Nanobody variants against a bacterial ubiquitin Mut7-C domain-containing protein

Target, ubiquitin Mut7-C domain-containing protein: MQIFLKSGGNLRAMLKPDVDYYTRKIEFDGQQTISEILKAISIDSRYVAFIYVDGKVKDFSYVPSDGQTITLQPPVSGG

Starting nanobody, numbered sequentially along the chain: DVQLVESGGGLVQPGGSLRLSCAASESLRSLINVAWYRQGPGEQRELVAVIALNGQTEYADSVKGRFTISRDNAKNMVYLLMSNLRPEDTAVYYCNRLGQRPWGQGTQVTVSS

Structure prediction before any mutation:
Amino acid sequence: MQIFLKSGGNLRAMLKPDVDYYTRKIEFDGQQTISEILKAISIDSRYVAFIYVDGKVKDFSYVPSDGQTITLQPPVSGG
Amino acid sequence: DVQLVESGGGLVQPGGSLRLSCAASESLRSLINVAWYRQGPGEQRELVAVIALNGQTEYADSVKGRFTISRDNAKNMVYLLMSNLRPEDTAVYYCNRLGQRPWGQGTQVTVSS
Repeated sequence: MQIFLKSGGNLRAMLKPDVDYYTRKIEFDGQQTISEILKAISIDSRYVAFIYVDGKVKDFSYVPSDGQTITLQPPVSGG
Repeated sequence: DVQLVESGGGLVQPGGSLRLSCAASESLRSLINVAWYRQGPGEQRELVAVIALNGQTEYADSVKGRFTISRDNAKNMVYLLMSNLRPEDTAVYYCNRLGQRPWGQGTQVTVSS
């Protein structure tokens, strides 16, 4: 399974994008929550204010499907 | 660590309004988000609304235009104003840090038909 994590702002540097300026590809076996994925790449949930999939707000217990893009918004993203 | 305590639930007629309250045990300024959820009988808990520290909000499609989340950092309170209530809004409502433990006991909202 693979997903794409996308973020700007202060969170972008911690994300370490590798497929484009804003986006990191994450590969893993089985199903994992957003919380588990972030822990595996050492991103603390305290830096994430909103989680979006297909323009819909999700929470840390959401389990992505293969190929999804997950947008993470930090607390002060442009506001 | 941070306790979030829900209150303000009750019995309301269809089309009515109700405001739920979420009291935080610590300063809301340390919480980057607070969310409201609901869980109807036999249903999974669903995310209803989120408010970030900067006041930005997001809503589930099922409640857009009817529900308003707000925060008052001075009072350490987050609110959910529910308008035009429907029987389908009957649920236990929870405030929470976007799906992170612990969960409170919730507050029951019953919309009678």

All structures and binding outcomes described here were predicted by computation, and none was measured in an assay.

(1) The variant combining I32L and L98I ranked far lower than the starting design, which remained the lead. Originally, Ile32 in CDR1 lay against target Arg46, Val48 and Pro75, while Leu98 in CDR3 touched target Asp59 and Phe60 and shared a backbone hydrogen bond with Phe60. The variant could not be placed reliably on the target. Both swaps only moved a side-chain branch, suggesting that shape mattered at one or both positions.

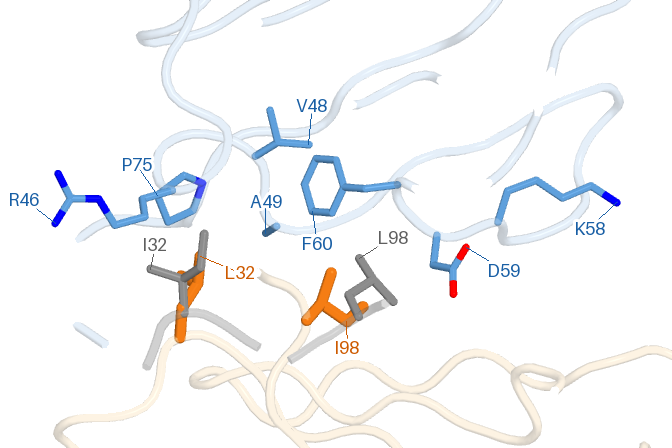
I32L and L98I near target Arg46, Pro75, Asp59 and Phe60, with old side chains gray, new ones orange and target residues blue. These views use one predicted model apiece and draw its polar contacts as dashes; the text goes by what most predictions agree on, which may be fewer bonds.

(2) L31I with L98Y was expected to enhance affinity, and this variant became the current lead. Binder residue 31 made no lasting target contact in either form. Tyr98 kept the leucine's contacts, reached target Phe50, Ile51, Val57 and Lys58, and hydrogen-bonded to the backbone of Ile51 and Lys58. A broad ring tipped with a hydroxyl plausibly suited this mix of nonpolar surface and available backbone, although the swap was not tested alone.

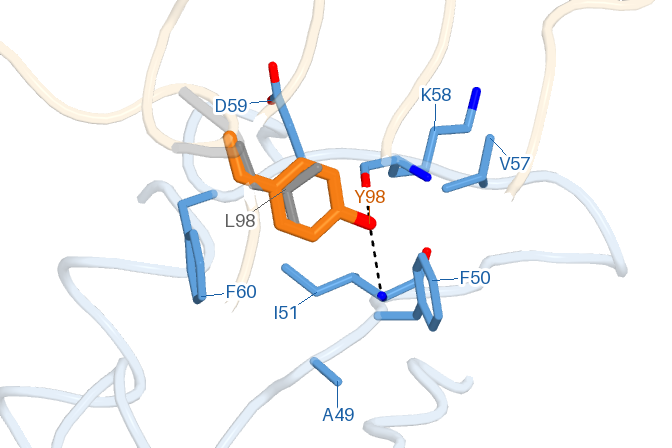
L98Y among target Phe50, Ile51, Val57, Lys58, Asp59 and Phe60.

(3) Predicted affinity was much lower with A52P and E58T, both in CDR2. Pro52 touched target Phe50 as alanine had. Thr58 preserved the glutamate's contacts with target Phe50 and Val57 and its hydrogen bond to Tyr52, but no longer packed against that tyrosine. This modest change hardly explained the drop, and proline may have strained the binder's backbone.

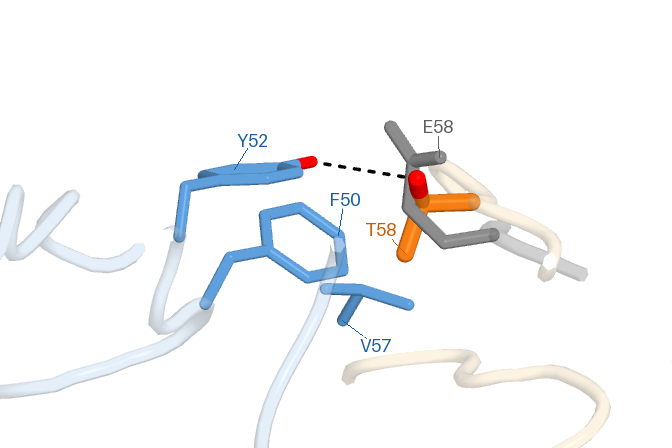
E58T beside target Phe50, Tyr52 and Val57.

(4) The pair T57Q and Y98R was strongly disfavored by the calculation. Binder Thr57 had only grazed target Phe50, whereas Tyr98 had fitted closely against the surface around target Ile51 and Phe60. No dependable model of the new complex emerged. Exchanging that ring for a flexible, charged chain seemed the likelier cause.

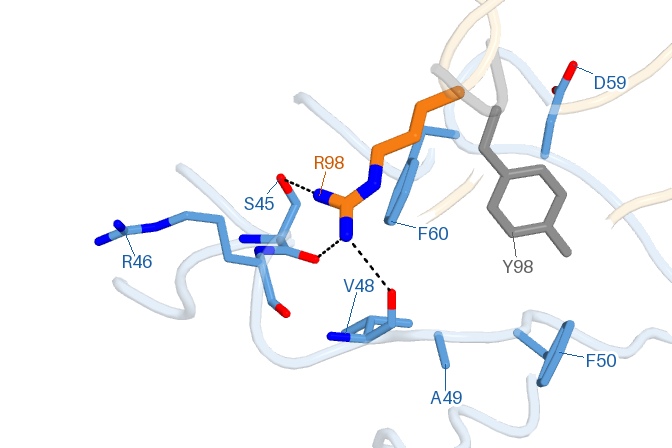
Y98R with target Ser45, Arg46, Phe50, Asp59 and Phe60.

(5) With S30V and G99S, the nanobody ranked far worse than the current lead, and its position on the target became uncertain. Binder Ser30 had made no consistent contact, and Gly99 had only brushed target Asp59 and Ser61. Glycine permits backbone angles that other residues resist, so its loss may have disturbed CDR3 next to Tyr98.

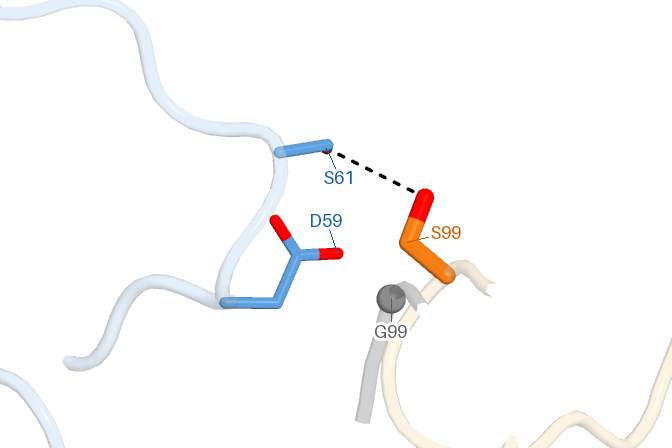
G99S near target Asp59 and Ser61.

(6) A variant carrying I32V and T57A ranked higher and replaced the current lead. Ile32 had been touching target Arg46, Ala49 and Pro75, of which the smaller valine retained only Arg46 in this model. Ala57, like threonine, merely skimmed target Phe50. The contacts did not explain the gain.

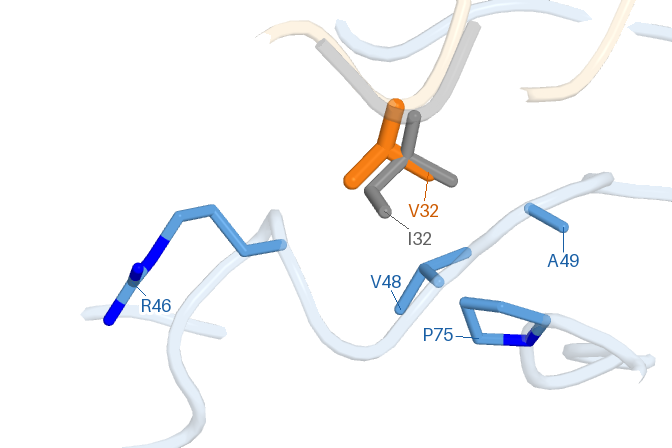
I32V beside target Arg46, Val48, Ala49 and Pro75.

(7) Together, E58Y and Q100I were expected to reduce affinity. Tyr58 still met target Phe50 and Val57 but lost both packing and hydrogen bonding with target Tyr52, while Ile100 kept the glutamine's contact with target Phe60. In the binder framework, Leu47 parted from target Val57 and Lys58, and Asp61 lost its salt bridge to target Lys56. The bulky ring may have displaced this side of the interface.

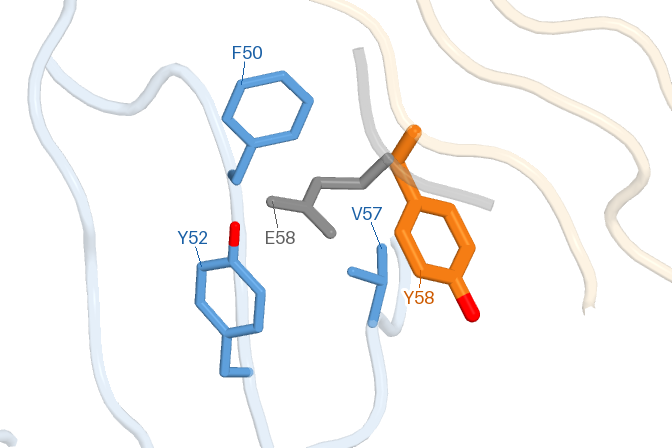
E58Y with target Phe50, Tyr52 and Val57.

(8) N54F and Y98Q gave a much lower predicted affinity. Phe54 reached target Val76 and Ser77, where asparagine had held no stable contact. Gln98 still touched target Asp59 and Phe60 and bonded to the Ala49 backbone, but lacked the tyrosine's wider packing and its hydrogen bonds to Ile51, Lys58 and Phe60. Binder Val32 and Gln100 also lost contacts. The added packing apparently could not offset these losses.

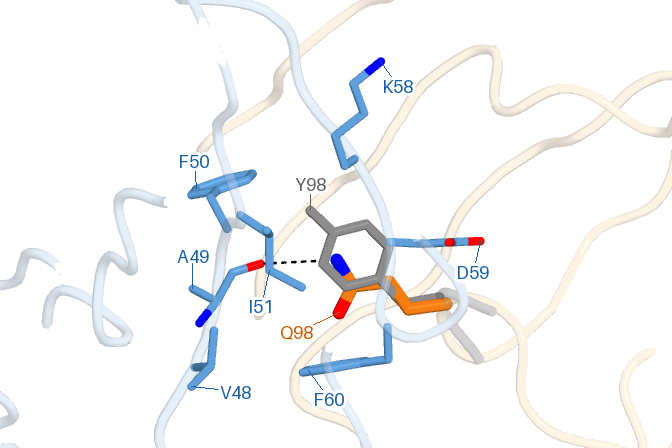
Y98Q among target Ala49, Phe50, Ile51, Lys58, Asp59 and Phe60.

(9) The Q56Y and G99I variant ranked far below the current lead. Binder Gln56 had rested on target Phe50, with Gly99 at the fringe of target Asp59 and Ser61. The calculation found no trustworthy bound arrangement, so the effects of the two larger side chains could not be traced.

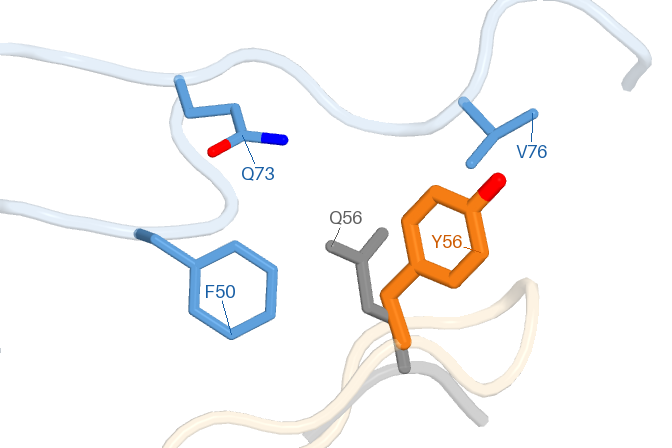
Q56Y near target Phe50, Gln73 and Val76.

(10) N33S with E58A was strongly favored by the calculation and became the current lead. Ser33 kept the asparagine's hydrogen bond to the target backbone at Ala49 but not at Val48. Ala58 gave up the hydrogen bond to target Tyr52 while still packing against Phe50, Tyr52 and Val57. Binder Val32 gained contact with target Ala49, and binder Gln56 bonded to target Gln73. A small, uncharged residue may have settled on the largely nonpolar patch without the cost of stripping water from glutamate, though either swap could have contributed.

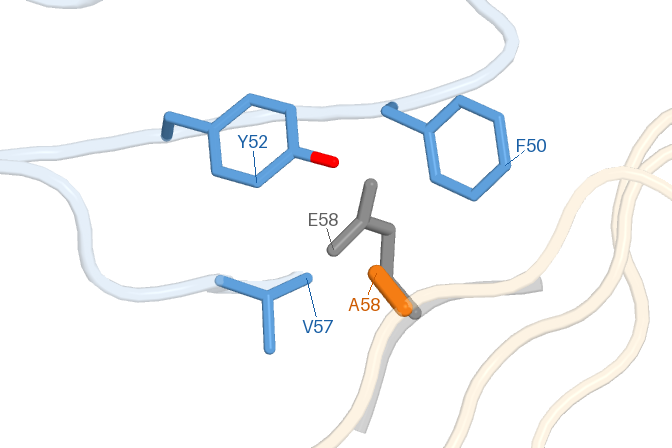
E58A beside target Phe50, Tyr52 and Val57.

(11) Combining V32I with G99F was expected to reduce affinity sharply. Ile32 held target Ala49 and Pro75 but lost Arg46. Phe99 reached target Phe60, yet neighboring Tyr98 lost its backbone hydrogen bond to that residue and its packing against target Ile51. Binder Tyr37 also stopped packing against target Asp59. The new ring may have unsettled the loop that carried Tyr98.

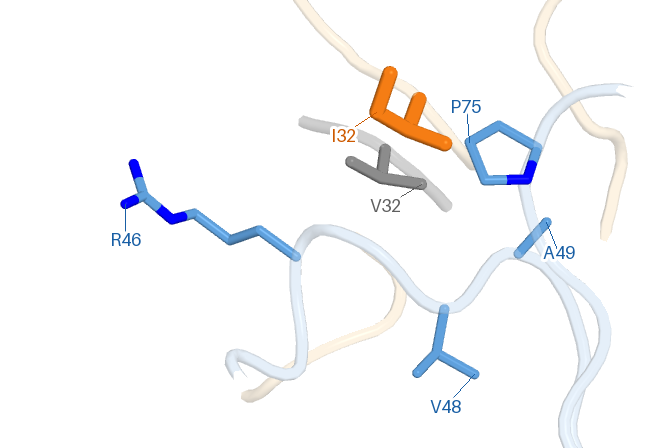
V32I with target Arg46, Val48, Ala49 and Pro75.

(12) The variant with N54S and Y98N ranked far worse. Ser54 turned a marginal contact with target Val76 into packing. Asn98 retained target Asp59 and Phe60, including the backbone bond to Phe60, but lost Phe50, Ile51 and Lys58. Asparagine was probably too short to span the surface that tyrosine covered.

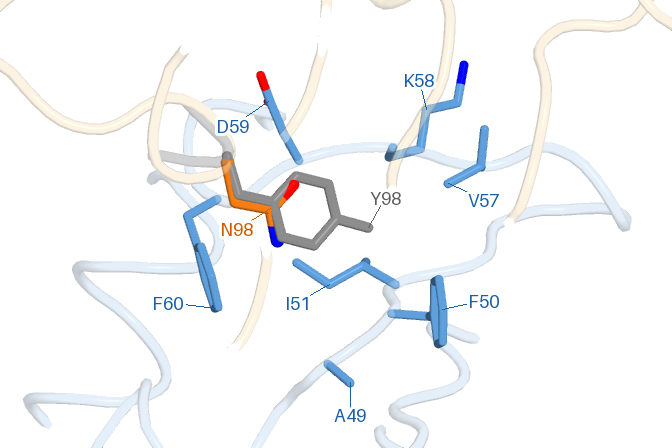
Y98N among target Phe50, Ile51, Lys58, Asp59 and Phe60.

(13) For N54R plus G99N, predicted affinity was far lower than for the current lead. Binder residue 54 stayed peripheral, grazing target Pro75 instead of Val76. Asn99 packed against target Asp59 and Phe60 and bonded to the Phe60 backbone. However, binder Val32 lost target Arg46 and Ala49, and binder Tyr37 lost its hydrogen bond to Asp59, suggesting that local gains came at the expense of the overall fit.

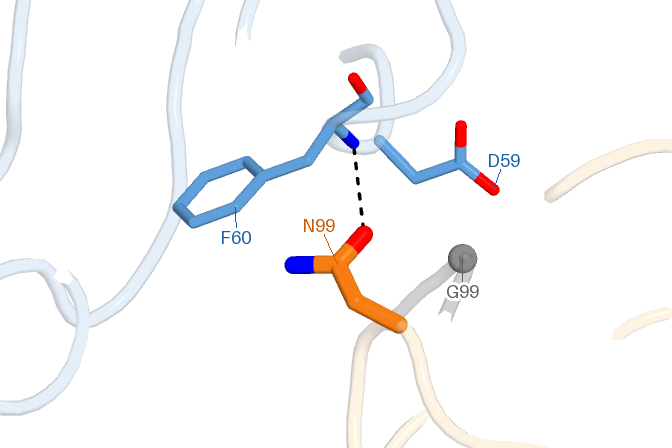
G99N beside target Asp59 and Phe60.

(14) A57I and G99K were heavily disfavored as a pair. Ile57 remained as loosely associated with target Phe50 as alanine had been, and Lys99 only brushed target Ser45. Binder Val32, Ala52 and Gln56 lost their respective interactions with target Ala49, Phe50 and Gln73, consistent with a shift in how the nanobody sat.

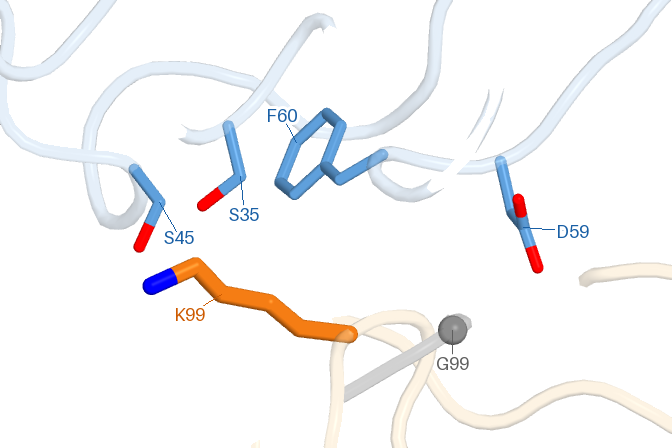
G99K near target Ser35, Ser45, Asp59 and Phe60.

(15) Swapping in N54L and G99V produced a variant that ranked much lower. Leu54 stayed at the margin, near target Pro75 and Val76, while Val99 gained contact with target Phe60. Packing was lost between binder Val32, Ala52 and Tyr98 and target Ala49, Phe50 and Ile51, respectively. Again, a side chain at position 99 accompanied losses elsewhere.

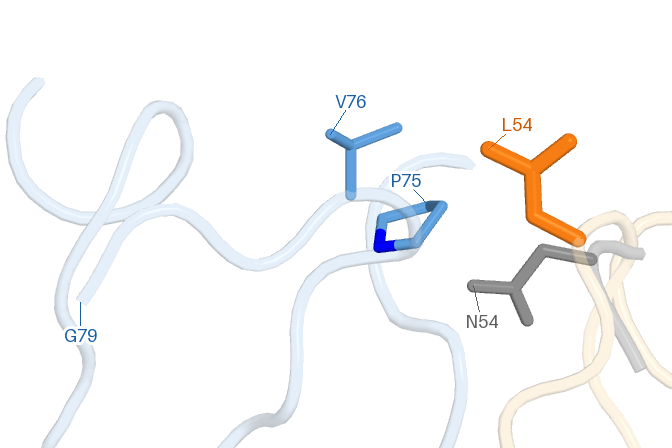
N54L near target Pro75, Val76 and Gly79.

(16) Q56R with Q100G was expected to reduce affinity, and the current lead was retained. Arg56 reproduced the glutamine's packing against target Phe50 and its hydrogen bond to Gln73. Gly100 gave up a hydrogen bond to target Ser45 and contact with Phe60, and binder Tyr98 no longer packed against target Lys58 and Asp59. New contacts elsewhere with target Ala49 and Asp59 apparently did not compensate.

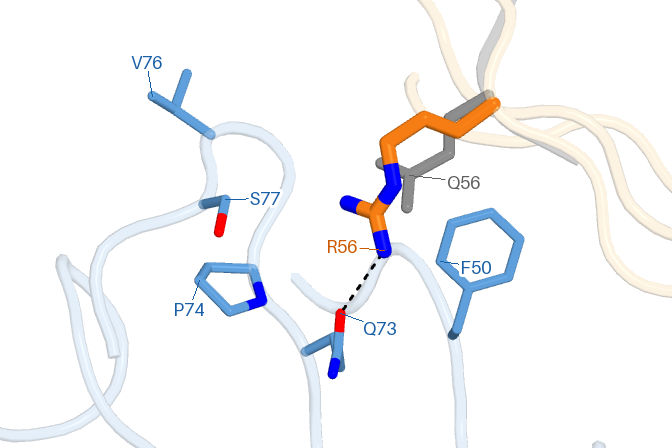
Q56R with target Phe50, Gln73, Pro74, Val76 and Ser77.

The best design overall was variant 10, which carried L31I, I32V, N33S, T57A, E58A and L98Y. It ranked far higher than the starting nanobody, and its interface was modelled with confidence.

Final nanobody: DVQLVESGGGLVQPGGSLRLSCAASESLRSIVSVAWYRQGPGEQRELVAVIALNGQAAYADSVKGRFTISRDNAKNMVYLLMSNLRPEDTAVYYCNRYGQRPWGQGTQVTVSS

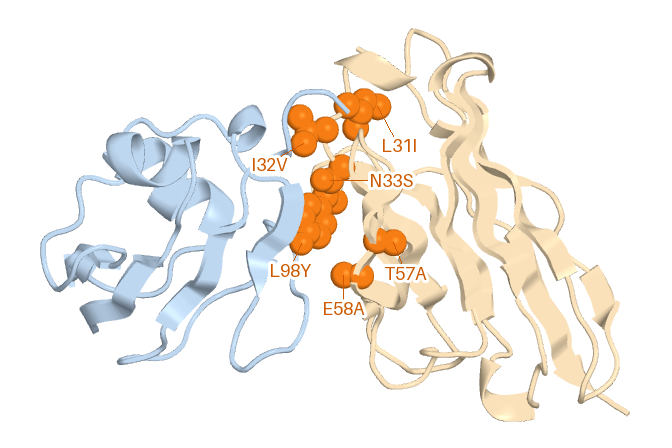
The final complex, with the target pale blue, the binder pale orange and side chains that differ from the start as orange spheres.

Because swaps came in pairs, preferences at single positions remained inferences. The predictions favored tyrosine at binder position 98, packing across target Phe50, Ile51 and Lys58 through Phe60 while hydrogen-bonding to the backbone, with glycine beside it at 99. They also favored small binder residues elsewhere: Ala58 on target Phe50, Tyr52 and Val57, Val32 against target Arg46, Ala49 and Pro75, and Ser33 bonded to the Ala49 backbone.

Around these, binder Val50 and Ala52 supplied nonpolar cover for target Phe50, and binder Leu47 met target Val57 and Lys58. Polar binder residues Tyr37, Gln56, Asp61 and Gln100 paired with target Asp59, Gln73, Lys56 and Ser45, respectively. The calculation disfavored every variant that replaced Tyr98 or Gly99, along with those that gave the binder Pro52, Thr58 or Tyr58 or removed Gln100. Added bulk was generally disfavored where it gained a local contact but loosened the rest of the interface.